Mutations in a minibinder against a Giardia LSM domain-containing protein

The target was the LSM domain-containing protein from Giardia intestinalis.

Target sequence: MIDATAWLGMELCVHTKKGDVLTGTLLAMEQNGSMILFHVSQQVNTHGNADLEEMLPIKRPSIYINRSDIERILALALPGEVSRPNENVIM

Starting binder sequence: SFLAHYSERNQRRIGRAFARYAKRKGLSAGEILDLGDRITRVMKKMKNGEPLSPEDQETLATIREMMANQ

Backbone model:
């Protein structure tokens, strides 16, 4: 059972199994680990294509992310928080 | 533009207030997704100078409520 109450309102960075990177504010997490993000920025997986790596992130109003699509979740730094990439992994 | 920059900062503040509001009200996932879409639509209309419908005005009132309880 996942209890993400302490994470609500945090800015998260979600890496999907397809390699996309989604950032947004956590609004809800279901007990199975699926979540809703708000004010989403999506960096599409470039698969090593340098031209695609120059593309701007896709902005989305909100997104439901199925637990089965989630590879990893990182907590992003808020003002006053210390942030290091590997130390912010929360799932 | 200055208004675009200001609106982005407000969106982040709204996101945090939205999370607290959703928890306080016990909103379902569907309700959260629906409200999130409505908030984003209202913010986009305001940024573009578009008129707000009566439903948009209700959403704006909700935004003001959630921001007031920060």
């Amino acid at each position: 059972m996942i209890d993400a109450t302490a994470w609500l309102g945090m800015e998260l960075c979600v890496h999907t199994k397809k390699g996309d990177v989604l950032t947004g504010t956590l609004l809800a997490m279901e007990q199975n680990g699926s979540m809703i993000l708000f004010h989403v920025s999506q960096q599409v997986n470039t698969h090593g294509n340098a031209d695609l790596e120059e593309m701007l992130p896709i902005k989305r109003p909100s997104i439901y992310i199925n637990r089965s699509d989630i590879e990893r979740i990182l907590a992003l730094a808020l003002p006053g928080e210390v942030s290091r990439p590997n130390e912010n992994v929360i799932m | 533009s200055f208004l675009a920059h200001y609106s982005e900062r407000n969106q982040r503040r709204i996101g945090r207030a939205f999370a607290r509001y959703a928890k306080r009200k016990g909103l379902s996932a569907g309700e959260i997704l629906d409200l999130g879409d409505r908030i984003t639509r209202v913010m986009k209309k305001m940024k573009n100078g578009e008129p707000l419908s009566p439903e948009d005005q209700e959403t704006l009132a909700t935004i003001r409520e959630m921001m007031a309880n920060q």

Every structure and outcome described here was predicted by a model, and none was measured in an experiment.

1. The first mutant carried D37P, in the binder's second helix, where the aspartate only grazed target P61 and S62. With this mutation, the binder was predicted to grip the target worse than the starting design, which remained the baseline. The mutant could not be placed reliably on the target, so its contacts offered no explanation.

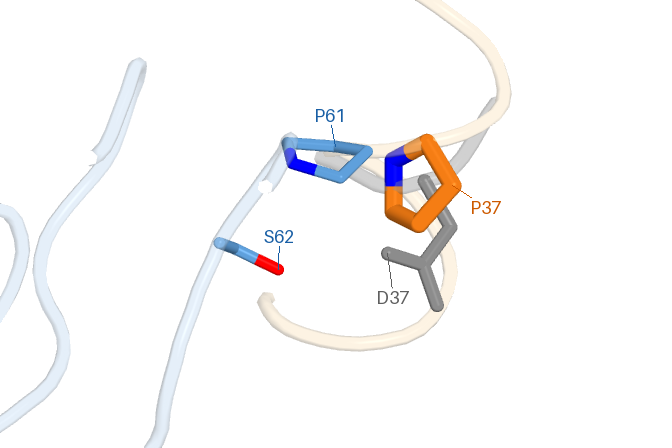
D37P beside target P61 and S62, with the old side chain in gray, the new one in orange and target residues in blue. Here and below, any dashes link polar atoms that lie close in one sampled model; the text counts only contacts that most of the models share.

2. Next came L27M, at a binder loop leucine that had no lasting contact with the target. The predicted consequence for complex formation was a gain, and this mutant became the baseline. The methionine made no lasting contact either, but binder I39 now rested against target F38, so the benefit may have been indirect.

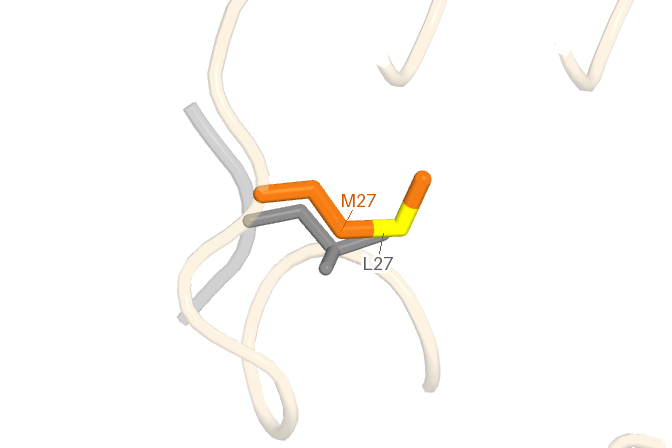
L27M in the binder, with no target residue near enough to be drawn.

3. D37P was tried again, now alongside M27, in a binder whose aspartate lay against target P61. Predicted binding worsened sharply, and the baseline stayed as it was. Once more there was no trustworthy arrangement of the complex from which to read a cause.

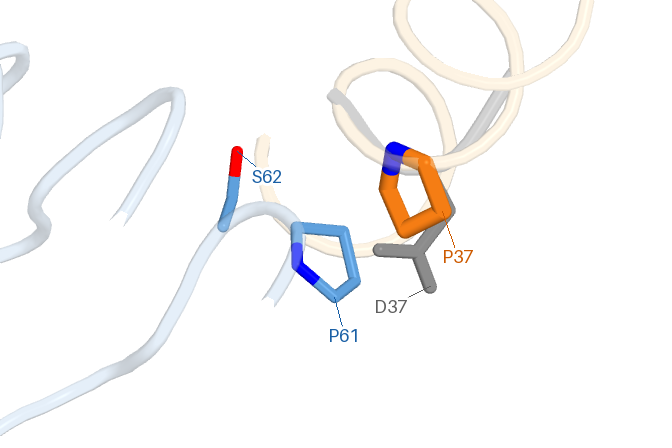
The D37P mutant laid onto the earlier design's pose, with target P61 and S62.

4. I32L changed a second-helix isoleucine that nestled against target L27 and I36. Introducing it was predicted to lower binding, and the isoleucine was kept. Leucine still reached target I36 but lost target L27. The two side chains are the same size and branch at different carbons, which suggested that shape mattered on this hydrophobic patch.

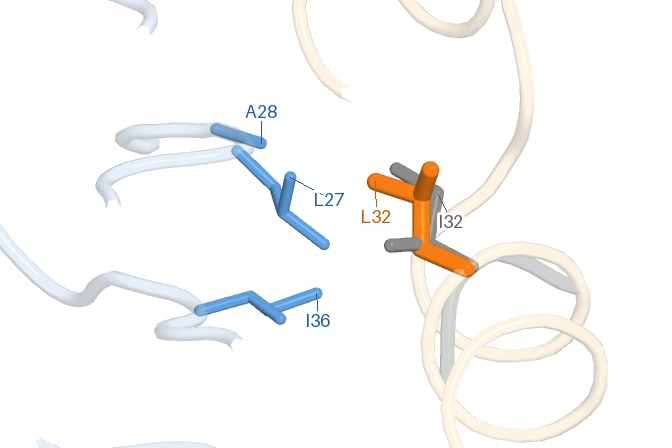
I32L with target L27, A28 and I36.

5. Q11M replaced a first-helix glutamine that leaned on target H39 and formed a hydrogen bond with it. Versus the baseline, this mutant was predicted to bind far better, and it was carried forward. Methionine gave up the hydrogen bond but lay against both F38 and H39 of the target. Meanwhile, binder Y6 settled against target H39, and binder E8 gained a hydrogen bond to that histidine and a salt bridge to target K59. A flexible, nonpolar side chain probably suited the two rings, and may have left the histidine free to pair with the glutamate.

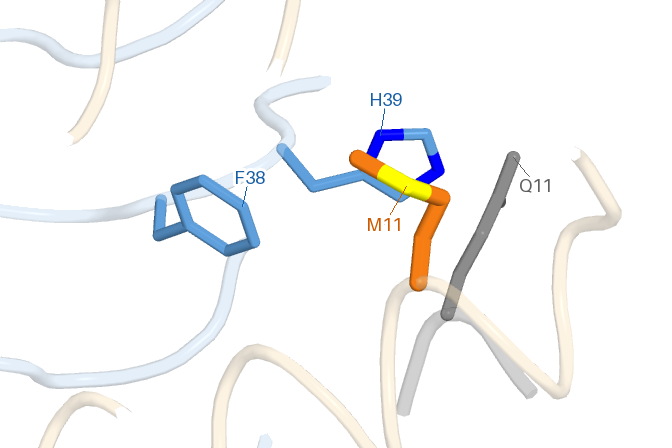
Q11M with target F38 and H39.

6. M46L altered a second-helix methionine that did not consistently touch the target. Carrying it, the binder was predicted to be about as strong as the baseline, and the mutation was not kept. Leucine also stayed out of the interface, which probably explained why this conservative exchange mattered little.

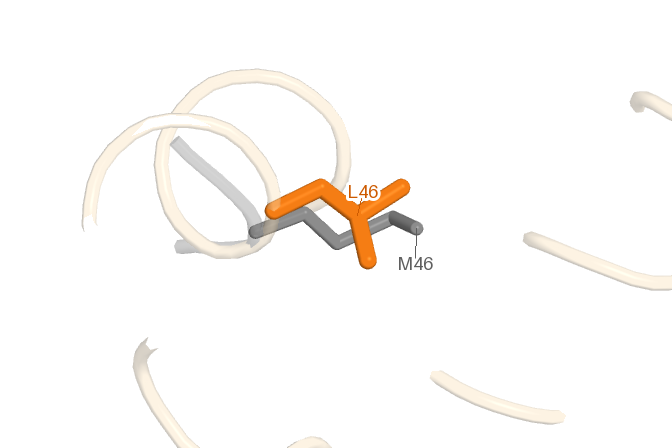
M46L, with no target residue close enough to show.

7. D37I put isoleucine in place of the second-helix aspartate, which in this baseline just brushed target P61 and S62. With it, the modelled grip on the target was far worse, and the baseline stood. No dependable pose emerged. A hydrophobic side chain branching right beside the backbone may have fitted this spot poorly, though there were no contacts to confirm that.

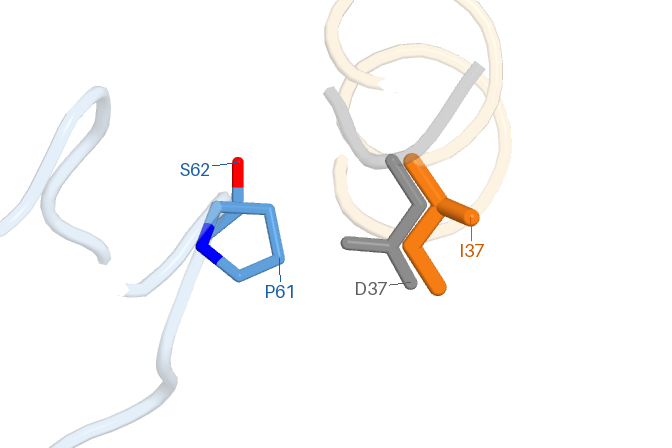
The D37I mutant superimposed on the earlier design's pose, with target P61 and S62.

8. L33F changed a second-helix leucine that sat among target I36, S62, I63 and Y64. The computed effect on complex formation was a large loss, so the leucine stayed. The model found no convincing placement for the mutant. The larger, rigid ring was probably hard to accommodate where leucine already fitted closely against the target's strands.

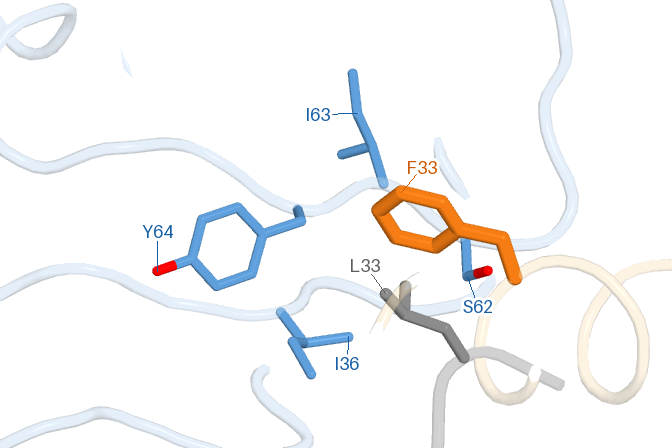
L33F with target I36, S62, I63 and Y64.

9. F18R replaced a first-helix phenylalanine that pressed against target L27 and F38. Predicted binding fell steeply, and the mutation was dropped. The binder's position on the target became uncertain. The likely cause was the exchange of an aromatic ring for a charged group, which is costly to bury against nonpolar side chains.

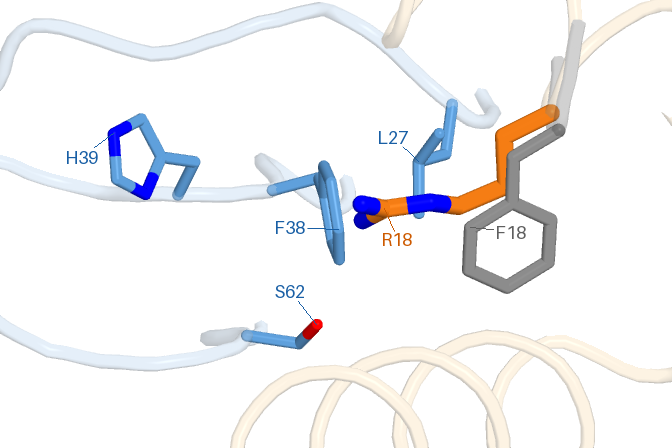
The F18R mutant laid onto the earlier design's pose, with target L27, F38, H39 and S62.

10. G15P changed a first-helix glycine that lightly touched target T25, L27 and F38. Introducing it lowered predicted binding greatly, and the glycine was retained. Proline met target T25, F38 and H39, and binder M43 also reached that histidine. However, binder Y6 lost its contact with target H39, and binder E8 lost both its hydrogen bond and its salt bridge. Proline may have distorted the helix or shifted it on the target, at a cost the new contacts did not repay.

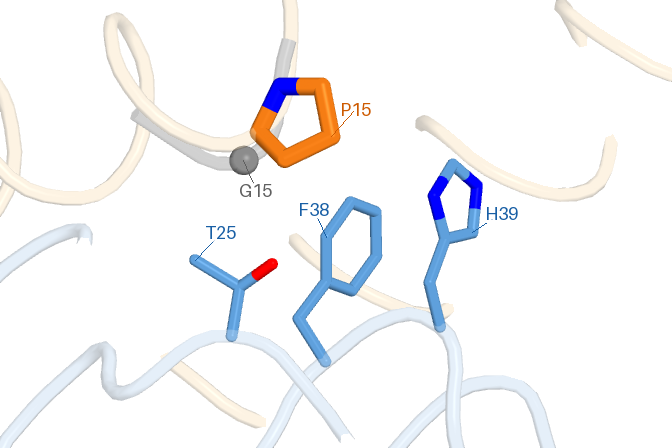
G15P with target T25, F38 and H39.

11. D37P was now made in the binder carrying both M27 and M11, where the aspartate skimmed target P61 and S62. Against the baseline, the mutant was predicted to bind better, and it became the new baseline. Proline sat against target P61, while binder L33 lost touch with target S62 and I63. The same mutation had fared badly twice before Q11M, so that change may have settled the binder in a way that let the two proline rings meet favorably. The contacts alone did not explain the reversal.

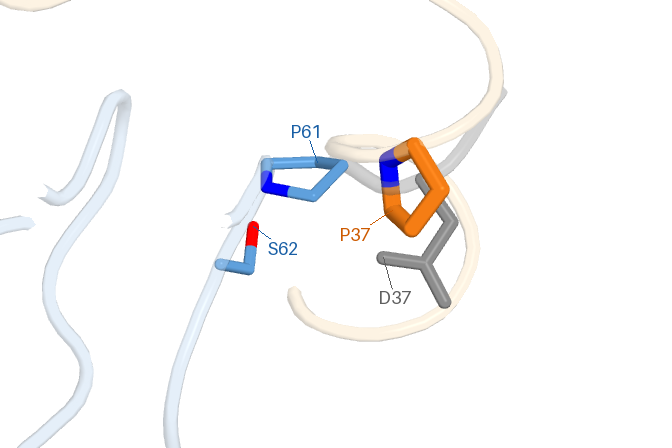
D37P with target P61 and S62.

12. K23M replaced a first-helix lysine that rested on target L8. Carrying it, the binder was expected to bind much as the baseline did, and the lysine stayed. Methionine kept the same contact, suggesting that the nonpolar stretch of the side chain was enough and the charge added little.

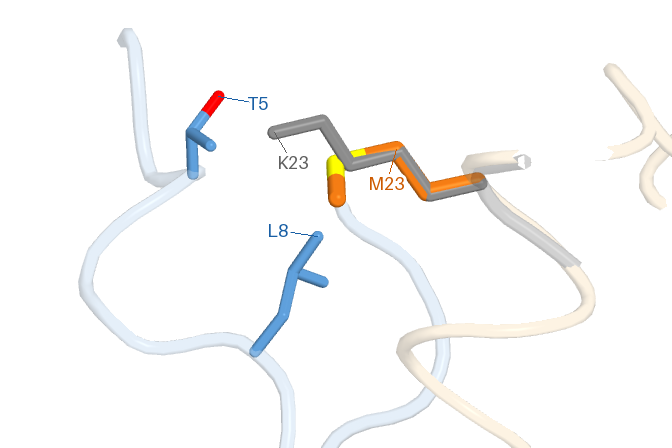
K23M with target T5 and L8.

13. E8S changed the first-helix glutamate that formed a hydrogen bond with target H39 and a salt bridge with target K59. With serine there, the predicted grip was far worse, and the baseline was unchanged. Serine made neither interaction and hardly reached the histidine, and binder Y6 lost its contact there too. A short, neutral side chain was probably unable to secure this end of the helix.

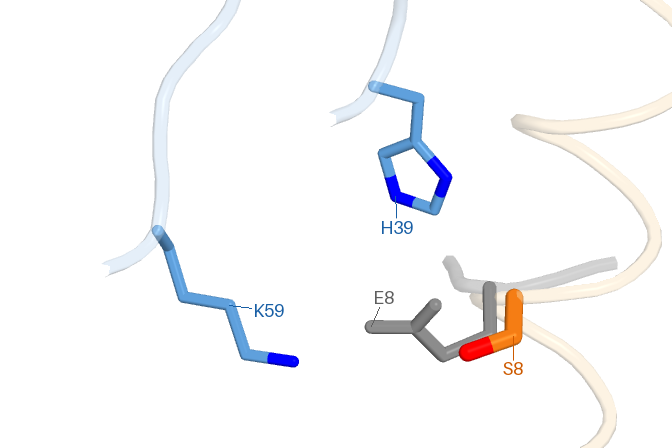
E8S with target H39 and K59.

14. E8D exchanged that same glutamate, the partner of target H39 and K59, for aspartate. It made essentially no difference to predicted complex formation, and the glutamate was kept. Aspartate preserved the hydrogen bond but not the salt bridge. Taken with the serine result, this pointed to an acidic group bonded to the histidine as the important feature.

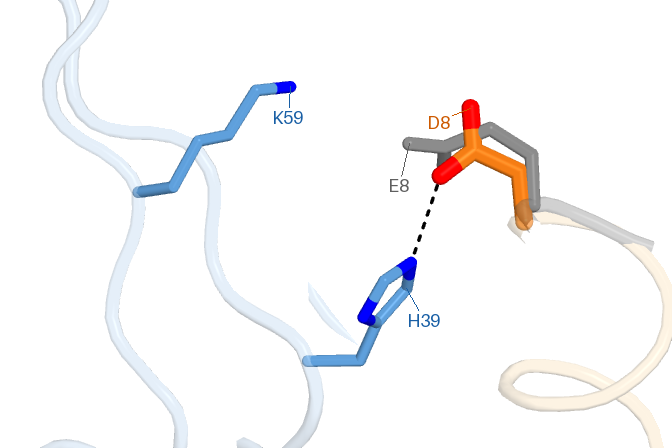
E8D with target H39 and K59.

15. P37E replaced the second-helix proline lying against target P61. Predicted binding held, and the proline remained in the baseline. Glutamate also lay against target P61, while binder L33 regained target S62 and I63 and lost target Y64. Glutamate's extra methylene may have provided a contact that aspartate made less consistently, and negative charge itself seemed acceptable here.

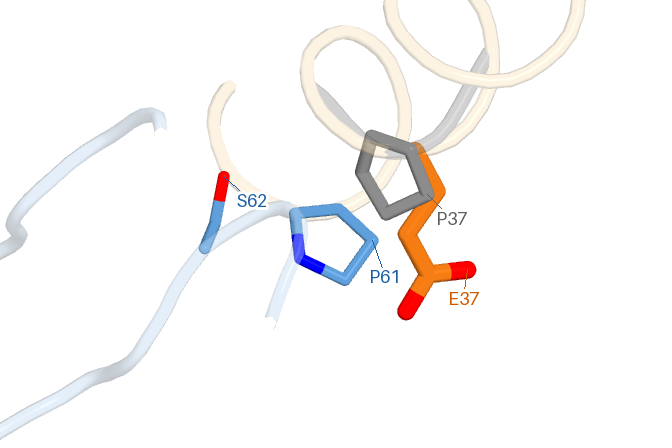
P37E with target P61 and S62.

16. Y6H changed a binder loop tyrosine that leaned against target H39. Introducing it left predicted binding intact, and the baseline did not change. The new histidine had no persistent target contact, and the salt bridge from binder E8 to target K59 disappeared. Both interactions therefore appeared dispensable.

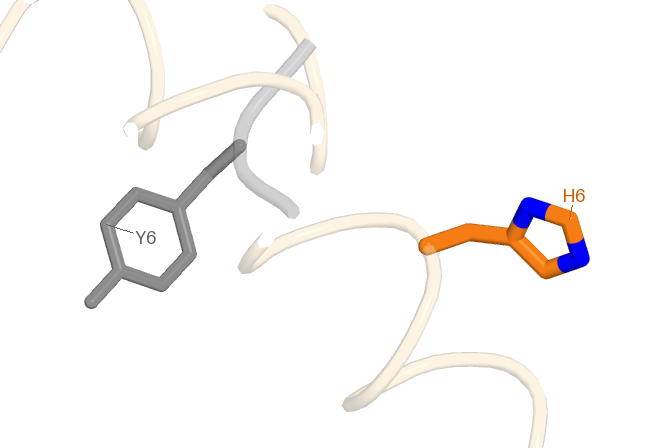
Y6H, with the old binder laid onto the new pose and no target residue near enough to be drawn.

17. A19L replaced a first-helix alanine tucked against target L8 and L27. Versus the baseline, the mutant was computed to bind far worse, and it was set aside. It had no reliable bound arrangement. The helix probably approached the target so closely here that a methyl group fitted and leucine did not.

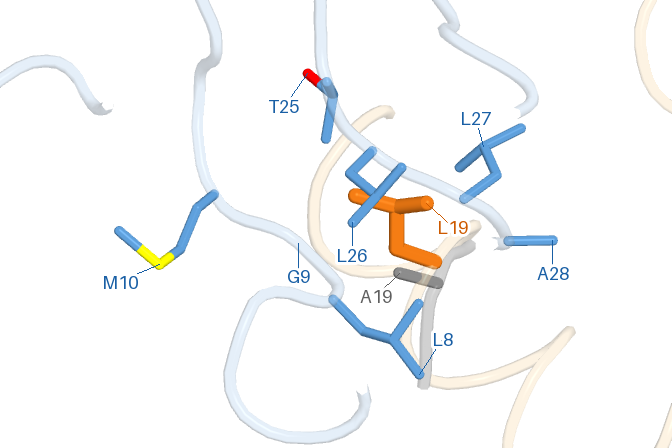
The A19L mutant laid onto the earlier design's pose, with target residues including L8, G9, T25 and L27.

18. Y6M returned to the loop tyrosine that touched target H39. Carrying methionine, the binder was predicted to be about as strong as the baseline, so the tyrosine stayed. Methionine made no regular contact, and binder E8 again lost its salt bridge to target K59, further suggesting that neither interaction contributed much.

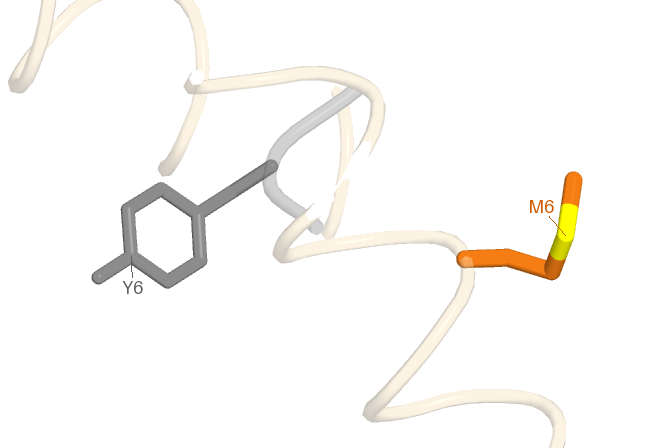
Y6M, with the old binder laid onto the new pose and no target residue close enough to show.

19. A4L altered a binder loop alanine that had no sustained contact with the target. With it, the predicted grip was about the same, and the mutation was not adopted. Leucine found no partner either, so its added hydrophobic surface probably went unused.

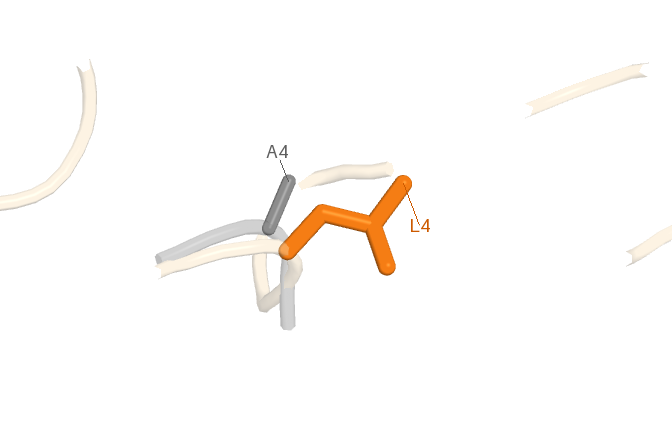
A4L, with no target residue within drawing distance.

The best design overall carried L27M, Q11M and D37P. It was predicted to bind far better than the starting design, and its interface was modelled with confidence.

Final binder sequence: SFLAHYSERNMRRIGRAFARYAKRKGMSAGEILDLGPRITRVMKKMKNGEPLSPEDQETLATIREMMANQ

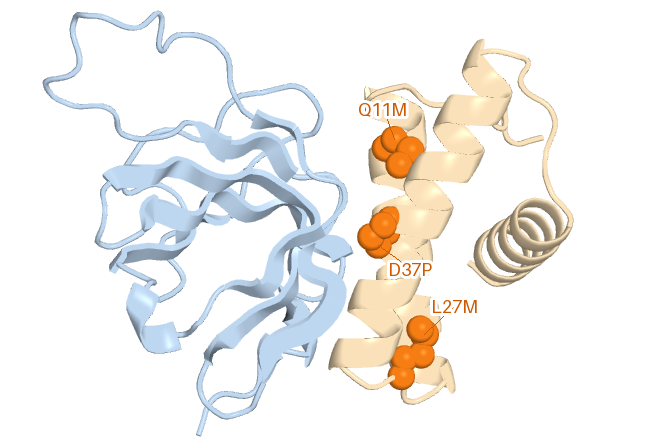
The whole final complex, with the target in pale blue, the binder in pale orange and the side chains that differ from the start as orange spheres.

So what did this target want from a binder? The predictions favored two helices presenting closely fitted nonpolar side chains to the surface around target L27, I36 and F38. On the binder, that meant an aromatic ring at F18, isoleucine at 32, leucine at 33 and small residues at G15 and A19. Binder I14, I39 and T40 added contacts, but were never varied.

Around target H39, the predictions favored methionine at binder position 11 and an acidic hydrogen-bond partner, glutamate or aspartate, at position 8. Opposite target P61, proline or glutamate served at binder position 37, although proline helped only once M11 was present. Methionine was also preferred at binder position 27, without a direct contact to explain it. Binder positions 4, 6, 23 and 46 tolerated the replacements tried.

The changes to avoid in the binder, according to the predictions, were extra bulk at 19 or 33, leucine at 32, arginine at 18, proline at 15, isoleucine at 37 and serine at 8.